Student: The target is the crossover junction endodeoxyribonuclease RuvC from the Parcubacteria group, and the binder is a nanobody.

Target sequence: MRILGIDPGIAIVGWGLVEVSGRTLRCIDYGTIKTSKESLKDERLKTIAFSLNLLLEKMKPDVIAVEQLFFAKNRKTAITVAEARGVILATSSGWGELTEITPLQVKQFIAFSGRANKLKVGQMVQKILKLKEMPRPDDAADALAIASCVAFYRNKIRL

Starting design: QVQLVESGGGLVQAGGSLRLSCAASGFTLSTGILWWYRQAPGKEREWVAAIDLSLGLGWYADSVKGRFTISRDNAKNTVYLQMNSLKPEDTAVYYCNVVLKRRGRKPLTYWGQGTQVTVSA

The two are predicted to dock like this:
């Protein structure tokens, strides 16, 4: 089972693909979709849609996991992230099983996995997926965490 | 029966134009993405252009941007690739591939057989 995690954003969209085989989890690939701050918002959103369709065609995930927005407060960029997230959901729809995961579920998964105190998300993901190097940038690490979290909460892996 | 059929390939001189067609039968080009790929002998298949079937938004590889235009005719259930200012480097077999999106499931994928485009110097 292949799970694609997506960390939404307008400038940088993190993505990470993991595979569950038996009770083991491994990283297949990860990266980012980047847009130019010099481009208009509609052009940036179109770039996200296109790049995501190309990625989905290449990666052929079974499950696409996107983190929910739970911050109902005063984040200056919350609206632009919500706009990008809307495009990501609409674009991902129909490529496989689209699922959402709460920031609380991701936070609890990270805390449970990173018991050694104050591990960054990248260090935790590196450990769980047995990566040679910590995944960069942080957006890709976050996306791998989202995908791994879905595998955990669906009882596909044990930590 | 379900078919996706390319047509409009042929031999053309450098600087010339061709219009490729990708016609669907047995299904409707509804929600999804239609891709044009090409493959030259001894090379890997590469995408060239794509169209979102719902919104009509088109995208192009850098190598063809400004020369190729993708469009759709809903009445004919057909997508076109207008290829202008052709170069010898555009010589390849051109394939259309449609990915029909389905809610909560993996998409349906269909490939055409391909059409040869040959651009002479």
């Amino acid at each position: 089972m292949r799970i694609l995690g997506i960390d939404p954003g307008i400038a940088i969209v993190g993505w990470g693909l993991v595979e569950v085989s038996g009770r083991t989890l491994r990283c297949i690939d990860y990266g980012t979709i980047k847009t130019s701050k010099e481009s208009l918002k509609d052009e940036r959103l179109k770039t996200i849609a296109f790049s995501l369709n190309l990625l989905l065609e290449k990666m052929k995930p079974d499950v696409i996991a996107v983190e929910q927005l739970f911050f109902a407060k005063n984040r200056k960029t919350a609206i632009t992230v919500a706009e990008a997230r809307g495009v990501i959901l609409a674009t991902s729809s129909g490529w496989g099983e689209l699922t959402e995961i709460t920031p609380l579920q991701v936070k609890q998964f990270i805390a449970f996995s990173g018991r050694a105190n104050k591990l960054k998300v990248g260090q935790m993901v590196q450990k769980i997926l047995k990566l040679k190097e910590m995944p960069r940038p942080d957006d890709a690490a976050d996306a791998l965490a989202i995908a791994s979290c879905v595998a955990f909460y669906r009882n596909k892996i044990r930590l | 029966q379900v078919q996706l059929v390319e047509s409009g390939g042929g031999l053309v001189q450098a600087g010339g134009s061709l219009r490729l067609s990708c016609a669907a039968s047995g299904f409707t080009l509804s929600t999804g993405i239609l891709w044009w790929y090409r493959q030259a002998p001894g090379k890997e298949r590469e995408w060239v252009a794509a169209i979102d079937l719902s919104l009509g938004l088109g995208w192009y590889a850098d190598s063809v941007k400004g020369r190729f235009t993708i469009s759709r005719d809903n009445a004919k259930n057909t997508v076109y690739l207008q290829m202008n200012s052709l170069k010898p480097e555009d010589t390849a077999v051109y394939y259309c591939n449609v990915v029909l999106k389905r809610r909560g499931r993996k998409p349906l994928t269909y490939w055409g057989q391909g059409t040869q485009v040959t651009v002479s110097a």

How does it sit, numbering each chain sequentially?

Tutor: Nothing here has been made or measured; structures and outcomes alike are computed. The binder's CDR1, CDR2 and nearby framework cover a target helix running through Lys46, Phe50, Asn53, Leu54 and Glu57. CDR3 lies along the target loop containing Gly94 and Trp95.

Student: The first step is Ile33Val/Trp35Tyr in CDR1. Both original residues touch the target's Asn53, and Trp35 also meets Leu54 and Glu57. Is affinity gained or lost?

Tutor: Affinity is predicted to rise, so this becomes the working design. Val33 still meets Asn53, while Tyr35 hydrogen-bonds to Glu57, and CDR2 gains hydrogen bonds to the target's Lys46. A donor facing Glu57 plausibly helps, but neither substitution is isolated.

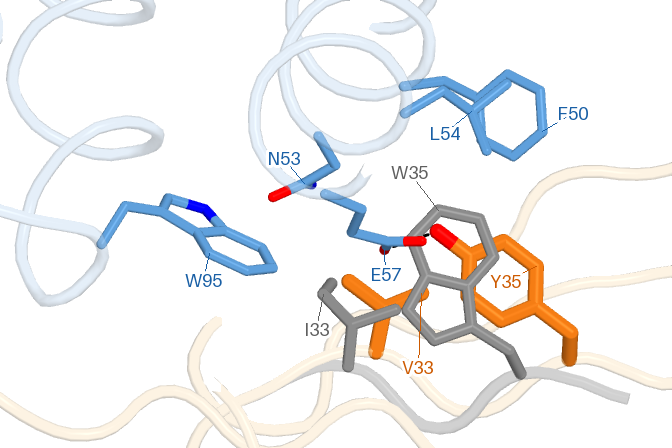
Ile33Val/Trp35Tyr near the target's Asn53, Leu54 and Glu57, with old side chains gray, new ones orange and target residues blue. Dashes in these pictures mark polar contacts in a single prediction; the description keeps to bonds found in a majority of the models.

Student: In CDR3, Lys101 hydrogen-bonds to the target backbone at Thr91 and Ser93 and rests on Gly94 and Trp95. Arg102 grazes Gly94. Verdict on Lys101Ile/Arg102Gln?

Tutor: Strongly detrimental in the prediction, with no reliable binding pose. Isoleucine has no amine to offer backbone carbonyls, which may matter, though two residues change.

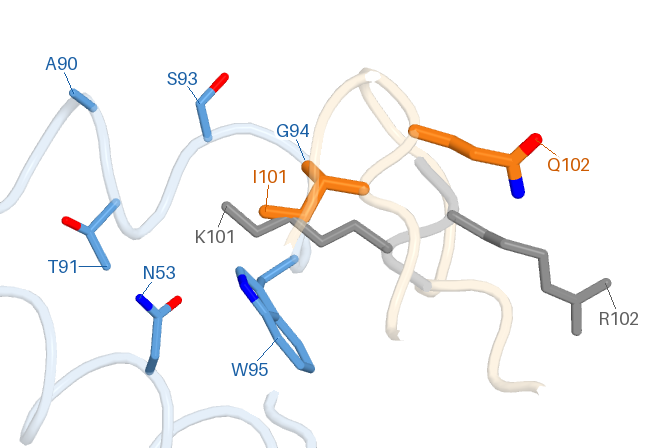
Lys101Ile/Arg102Gln beside the target's Thr91, Ser93, Gly94 and Trp95.

Student: Tyr35 contacts the target's Leu54 and Glu57, and the backbone of Gly58 in CDR2 bonds to Lys46. Is Tyr35Trp/Gly58Ala likely to make the binder stickier?

Tutor: No, likely unchanged, so Tyr35 and Gly58 stay. Both hydrogen bonds survive, and tryptophan also reaches the target's Phe50, without apparent benefit.

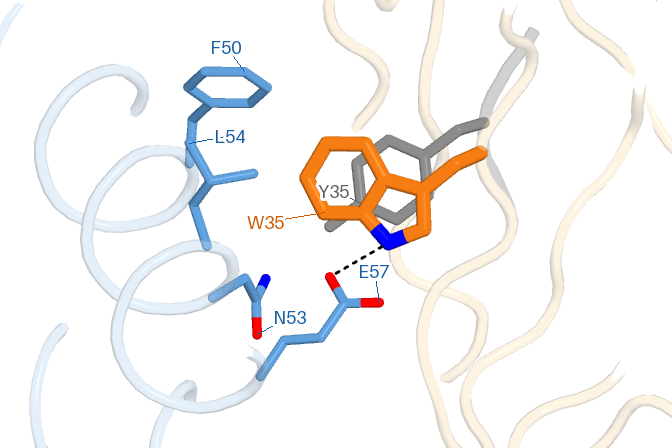
Tyr35Trp with the target's Phe50, Asn53, Leu54 and Glu57.

Student: Does Tyr35His, replacing that same ring against the target's Leu54 and Glu57, gain or lose affinity?

Tutor: It gains predicted affinity and is carried forward. His35 keeps the Glu57 hydrogen bond but leaves Leu54, while the binder's Val33 picks up the target's Trp95. A small polar ring seems sufficient, though the contacts don't clearly explain the gain.

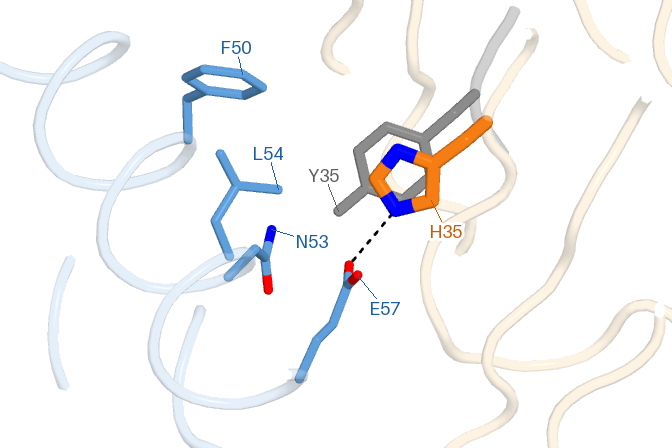
Tyr35His with the target's Phe50, Asn53, Leu54 and Glu57.

Student: Verdict on Gly58Arg/Arg102Asn? Gly58 has its backbone bond to the target's Lys46, and Arg102 only brushes Gly94.

Tutor: Predicted to be beneficial, and both join the working design. Those contacts persist, and the binder's Gly104 gains a backbone-to-backbone hydrogen bond with Gly94. CDR3 may settle better, but neither substitution can claim the credit.

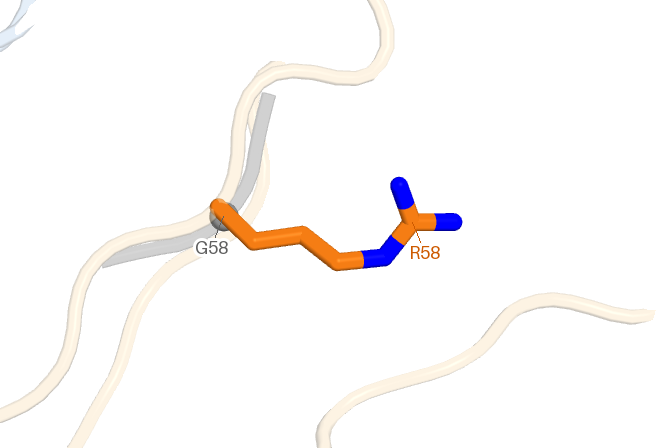
Gly58Arg, with no target residue close enough to be drawn.

Student: In CDR2, Asp52 hydrogen-bonds to the target's Asn53, and Leu57 skims Lys46 and Ala49. Is Asp52Ser/Leu57Asp likely to be stickier?

Tutor: No, likely far less sticky, and no convincing pose emerges. Serine may be too short to reach Asn53, or the new charge at 57 may fit poorly.

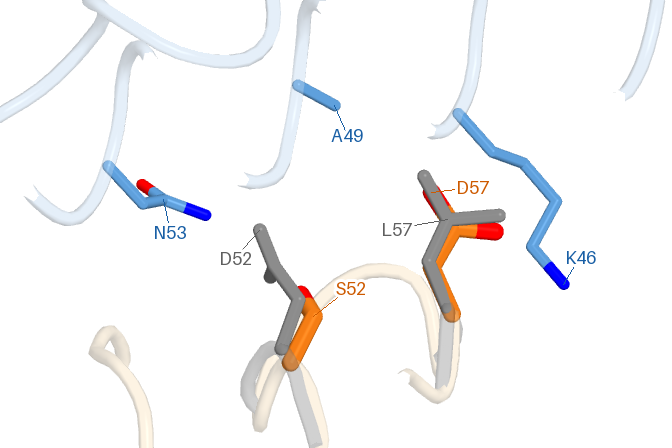
Asp52Ser/Leu57Asp laid onto the earlier design's pose, near the target's Lys46, Ala49 and Asn53.

Student: Asp52Ser/Arg105Tyr replaces that Asn53 partner again, along with a CDR3 arginine that grazes the target's Trp95. Gain or loss?

Tutor: A large predicted loss. Neither new residue holds a steady contact, and the binder's Lys101 and Gly104 lose their bonds to the target's Thr91 and Gly94. Asp52Ser is common to both setbacks, which casts suspicion on it without isolating it.

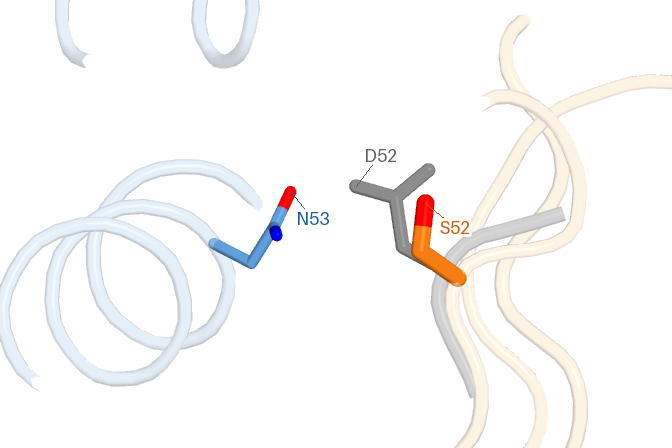
Asp52Ser beside the target's Asn53.

Student: Verdict on Lys101Pro alone? The lysine bonds to the target's Thr91 and Ser93 and lies against Ser93 through Trp95.

Tutor: Strongly detrimental, as modelled. Proline still touches Gly94 and Trp95, but both hydrogen bonds go, as does Gly104's. This isolates position 101: packing alone apparently cannot replace the long, amine-tipped side chain, and proline may also distort the loop.

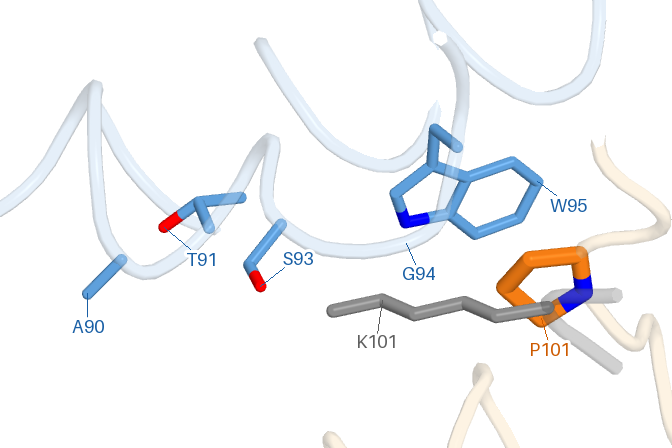
Lys101Pro beside the target's Thr91, Ser93, Gly94 and Trp95.

Student: His35 touches and hydrogen-bonds to the target's Glu57. Would His35Tyr make the binder stickier?

Tutor: No, likely unchanged, so histidine stays. Tyrosine keeps that bond and regains the target's Leu54. Histidine's earlier advantage doesn't show in this background, and either ring seems an adequate partner for Glu57.

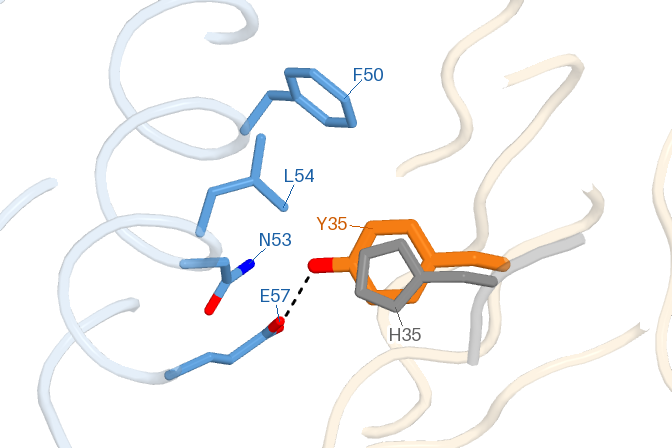
His35Tyr with the target's Phe50, Asn53, Leu54 and Glu57.

Student: Lys101Tyr/Arg103Asp replaces the lysine bonded to the target's Thr91 and Ser93, and an arginine scarcely touching Gly94. Does affinity rise or fall?

Tutor: It is predicted to fall sharply, leaving no dependable pose. A rigid ring probably cannot reach the carbonyls as lysine does, although the charge reversal at 103 could contribute.

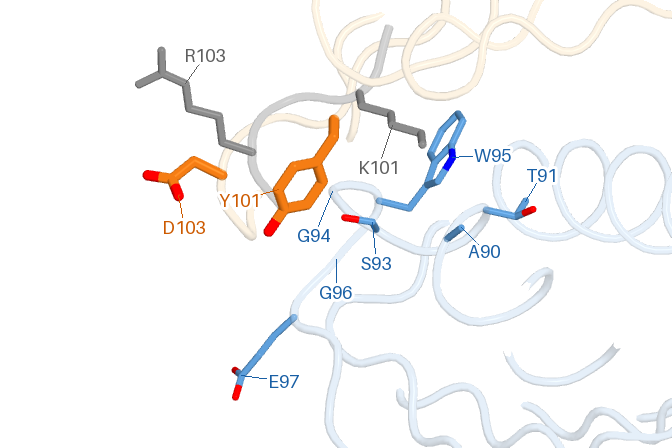
Lys101Tyr/Arg103Asp beside the target's stretch from Ala90 to Glu97.

Student: Trp59 in CDR2 bonds to the backbone of the target's Lys46 and covers Ala49 and Phe50, while Arg103 brushes Gly94. Verdict on Trp59Gly/Arg103Thr?

Tutor: Predicted to be very detrimental, with no trustworthy pose. Glycine removes both the indole's hydrogen-bond donor and its broad nonpolar face. That is the likelier cause, though it isn't isolated.

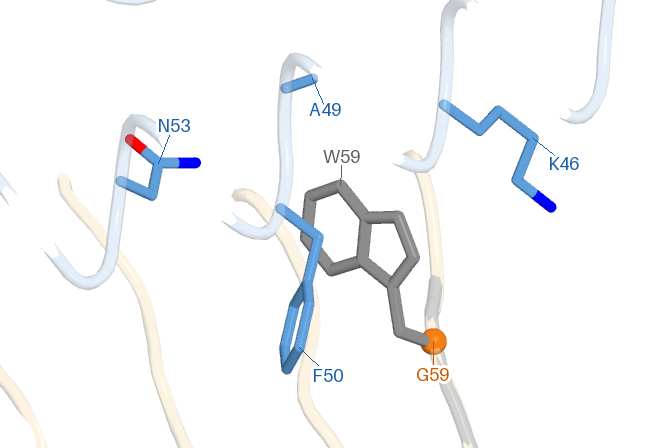
Trp59Gly laid onto the earlier design's pose, near the target's Lys46, Ala49, Phe50 and Asn53.

Student: Pro107 in CDR3 rests against the target's Lys60 and Trp95. Is Pro107Phe likely to be stickier?

Tutor: No, likely much less sticky. Phenylalanine keeps both contacts and adds the target's Pro61, but the binder's Gly104 loses its bond to Gly94. Proline's compact, rigid ring may shape CDR3 in a way extra contact cannot make up for.

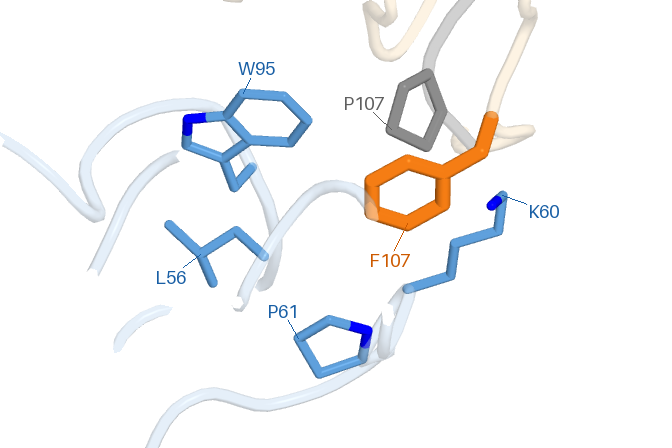
Pro107Phe among the target's Leu56, Lys60, Pro61 and Trp95.

Student: Trp59Leu/Pro107Glu changes the tryptophan on the target's Lys46, Ala49 and Phe50 and the proline on Lys60 and Trp95. Gain or loss?

Tutor: A heavy predicted loss, without a credible pose. Leucine cannot supply the indole's hydrogen bond, and glutamate lacks proline's rigidity. Either could be responsible.

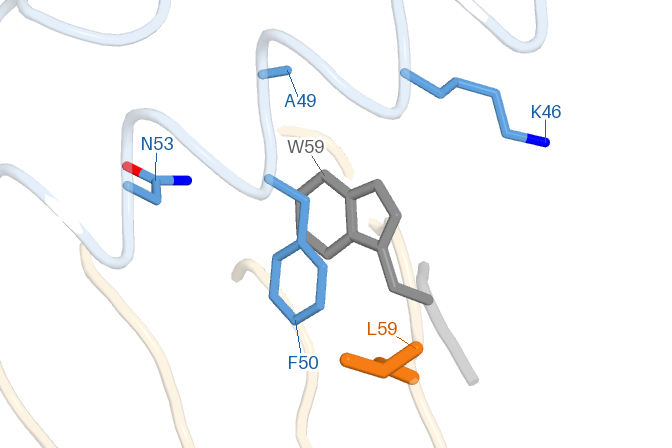
Trp59Leu near the target's Lys46, Ala49, Phe50 and Asn53.

Student: Verdict on Asp52Val/Gly104Asp? Asp52 bonds to the target's Asn53, and Gly104 pairs with the backbone of Gly94.

Tutor: Severely detrimental in the model, and the pose becomes uncertain. Valine's side chain cannot hydrogen-bond, and the turn at 104 may need glycine's flexibility. The two effects can't be separated.

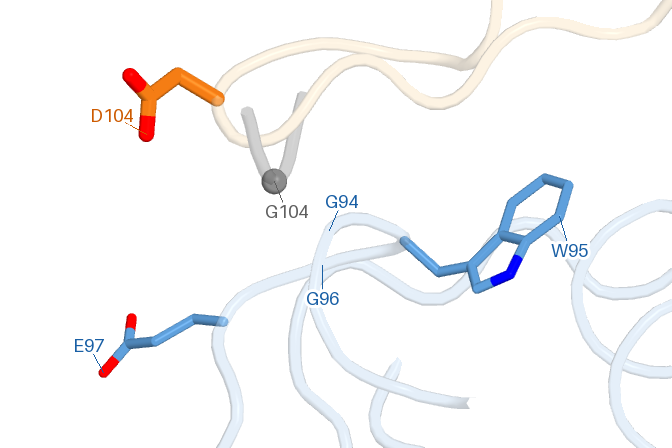
Gly104Asp beside the target's Gly94, Trp95, Gly96 and Glu97.

Student: Arg58 bonds through its backbone to the target's Lys46, and Arg103 grazes Gly94. Would Arg58Tyr/Arg103Lys be stickier?

Tutor: No, likely unchanged, so both arginines stay. The contacts remain as they are. Position 58 probably tolerates variety because its backbone does the work, and lysine preserves the charge at 103.

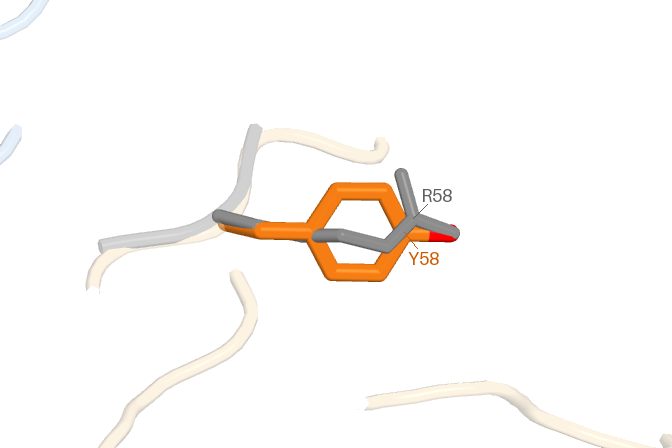
Arg58Tyr, with no target residue near enough to be drawn.

Student: Val33 rests on the target's Asn53, and Lys106 in CDR3 just reaches Lys60. Does Val33Asn/Lys106Gly gain or lose affinity?

Tutor: Neither, by prediction, and it isn't kept. Asn33 hydrogen-bonds to the target's Asn53 and Glu57, while Gly106 has no lasting contact. The binder's Lys101 loses its Thr91 bond and Gly104 its Gly94 bond. Gains may offset losses, but those two bonds alone evidently don't decide an outcome.

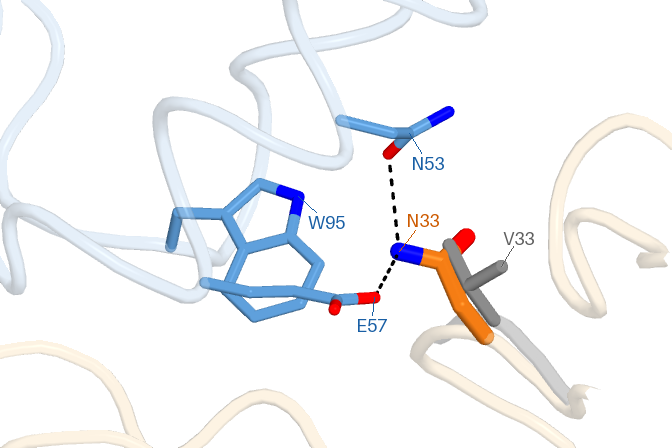
Val33Asn with the target's Asn53, Glu57 and Trp95.

Student: Which design comes out best overall?

Tutor: The one carrying Ile33Val/Trp35His/Gly58Arg/Arg102Asn. It is predicted to bind far better than the start, with a confidently modelled interface.

Final design: QVQLVESGGGLVQAGGSLRLSCAASGFTLSTGVLHWYRQAPGKEREWVAAIDLSLGLRWYADSVKGRFTISRDNAKNTVYLQMNSLKPEDTAVYYCNVVLKNRGRKPLTYWGQGTQVTVSA

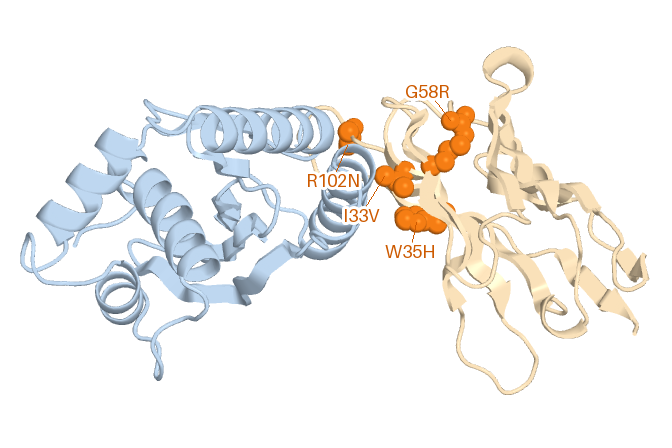
The whole final complex, with the target pale blue, the binder pale orange and side chains that differ from the start as orange spheres.

Student: What does this target want from a binder?

Tutor: Along the target's loop, the predictions favor Lys101, whose amine reaches the backbone at Thr91 and Ser93, and compact Pro107 against Trp95. Single substitutions support both. Along the helix, they favor a hydrogen-bonding ring at 35 for Glu57, Asp52 as a partner for Asn53, and the large indole of Trp59 over Ala49 and Phe50. The evidence for Asp52 and Trp59, as for flexible Gly104, comes only from paired changes.

Positions 33 and 58 appear more tolerant. The predictions argue against taking the amine from 101, putting bulk at 107, shrinking 59 or removing the carboxylate at 52, and against assuming that more contact means tighter binding.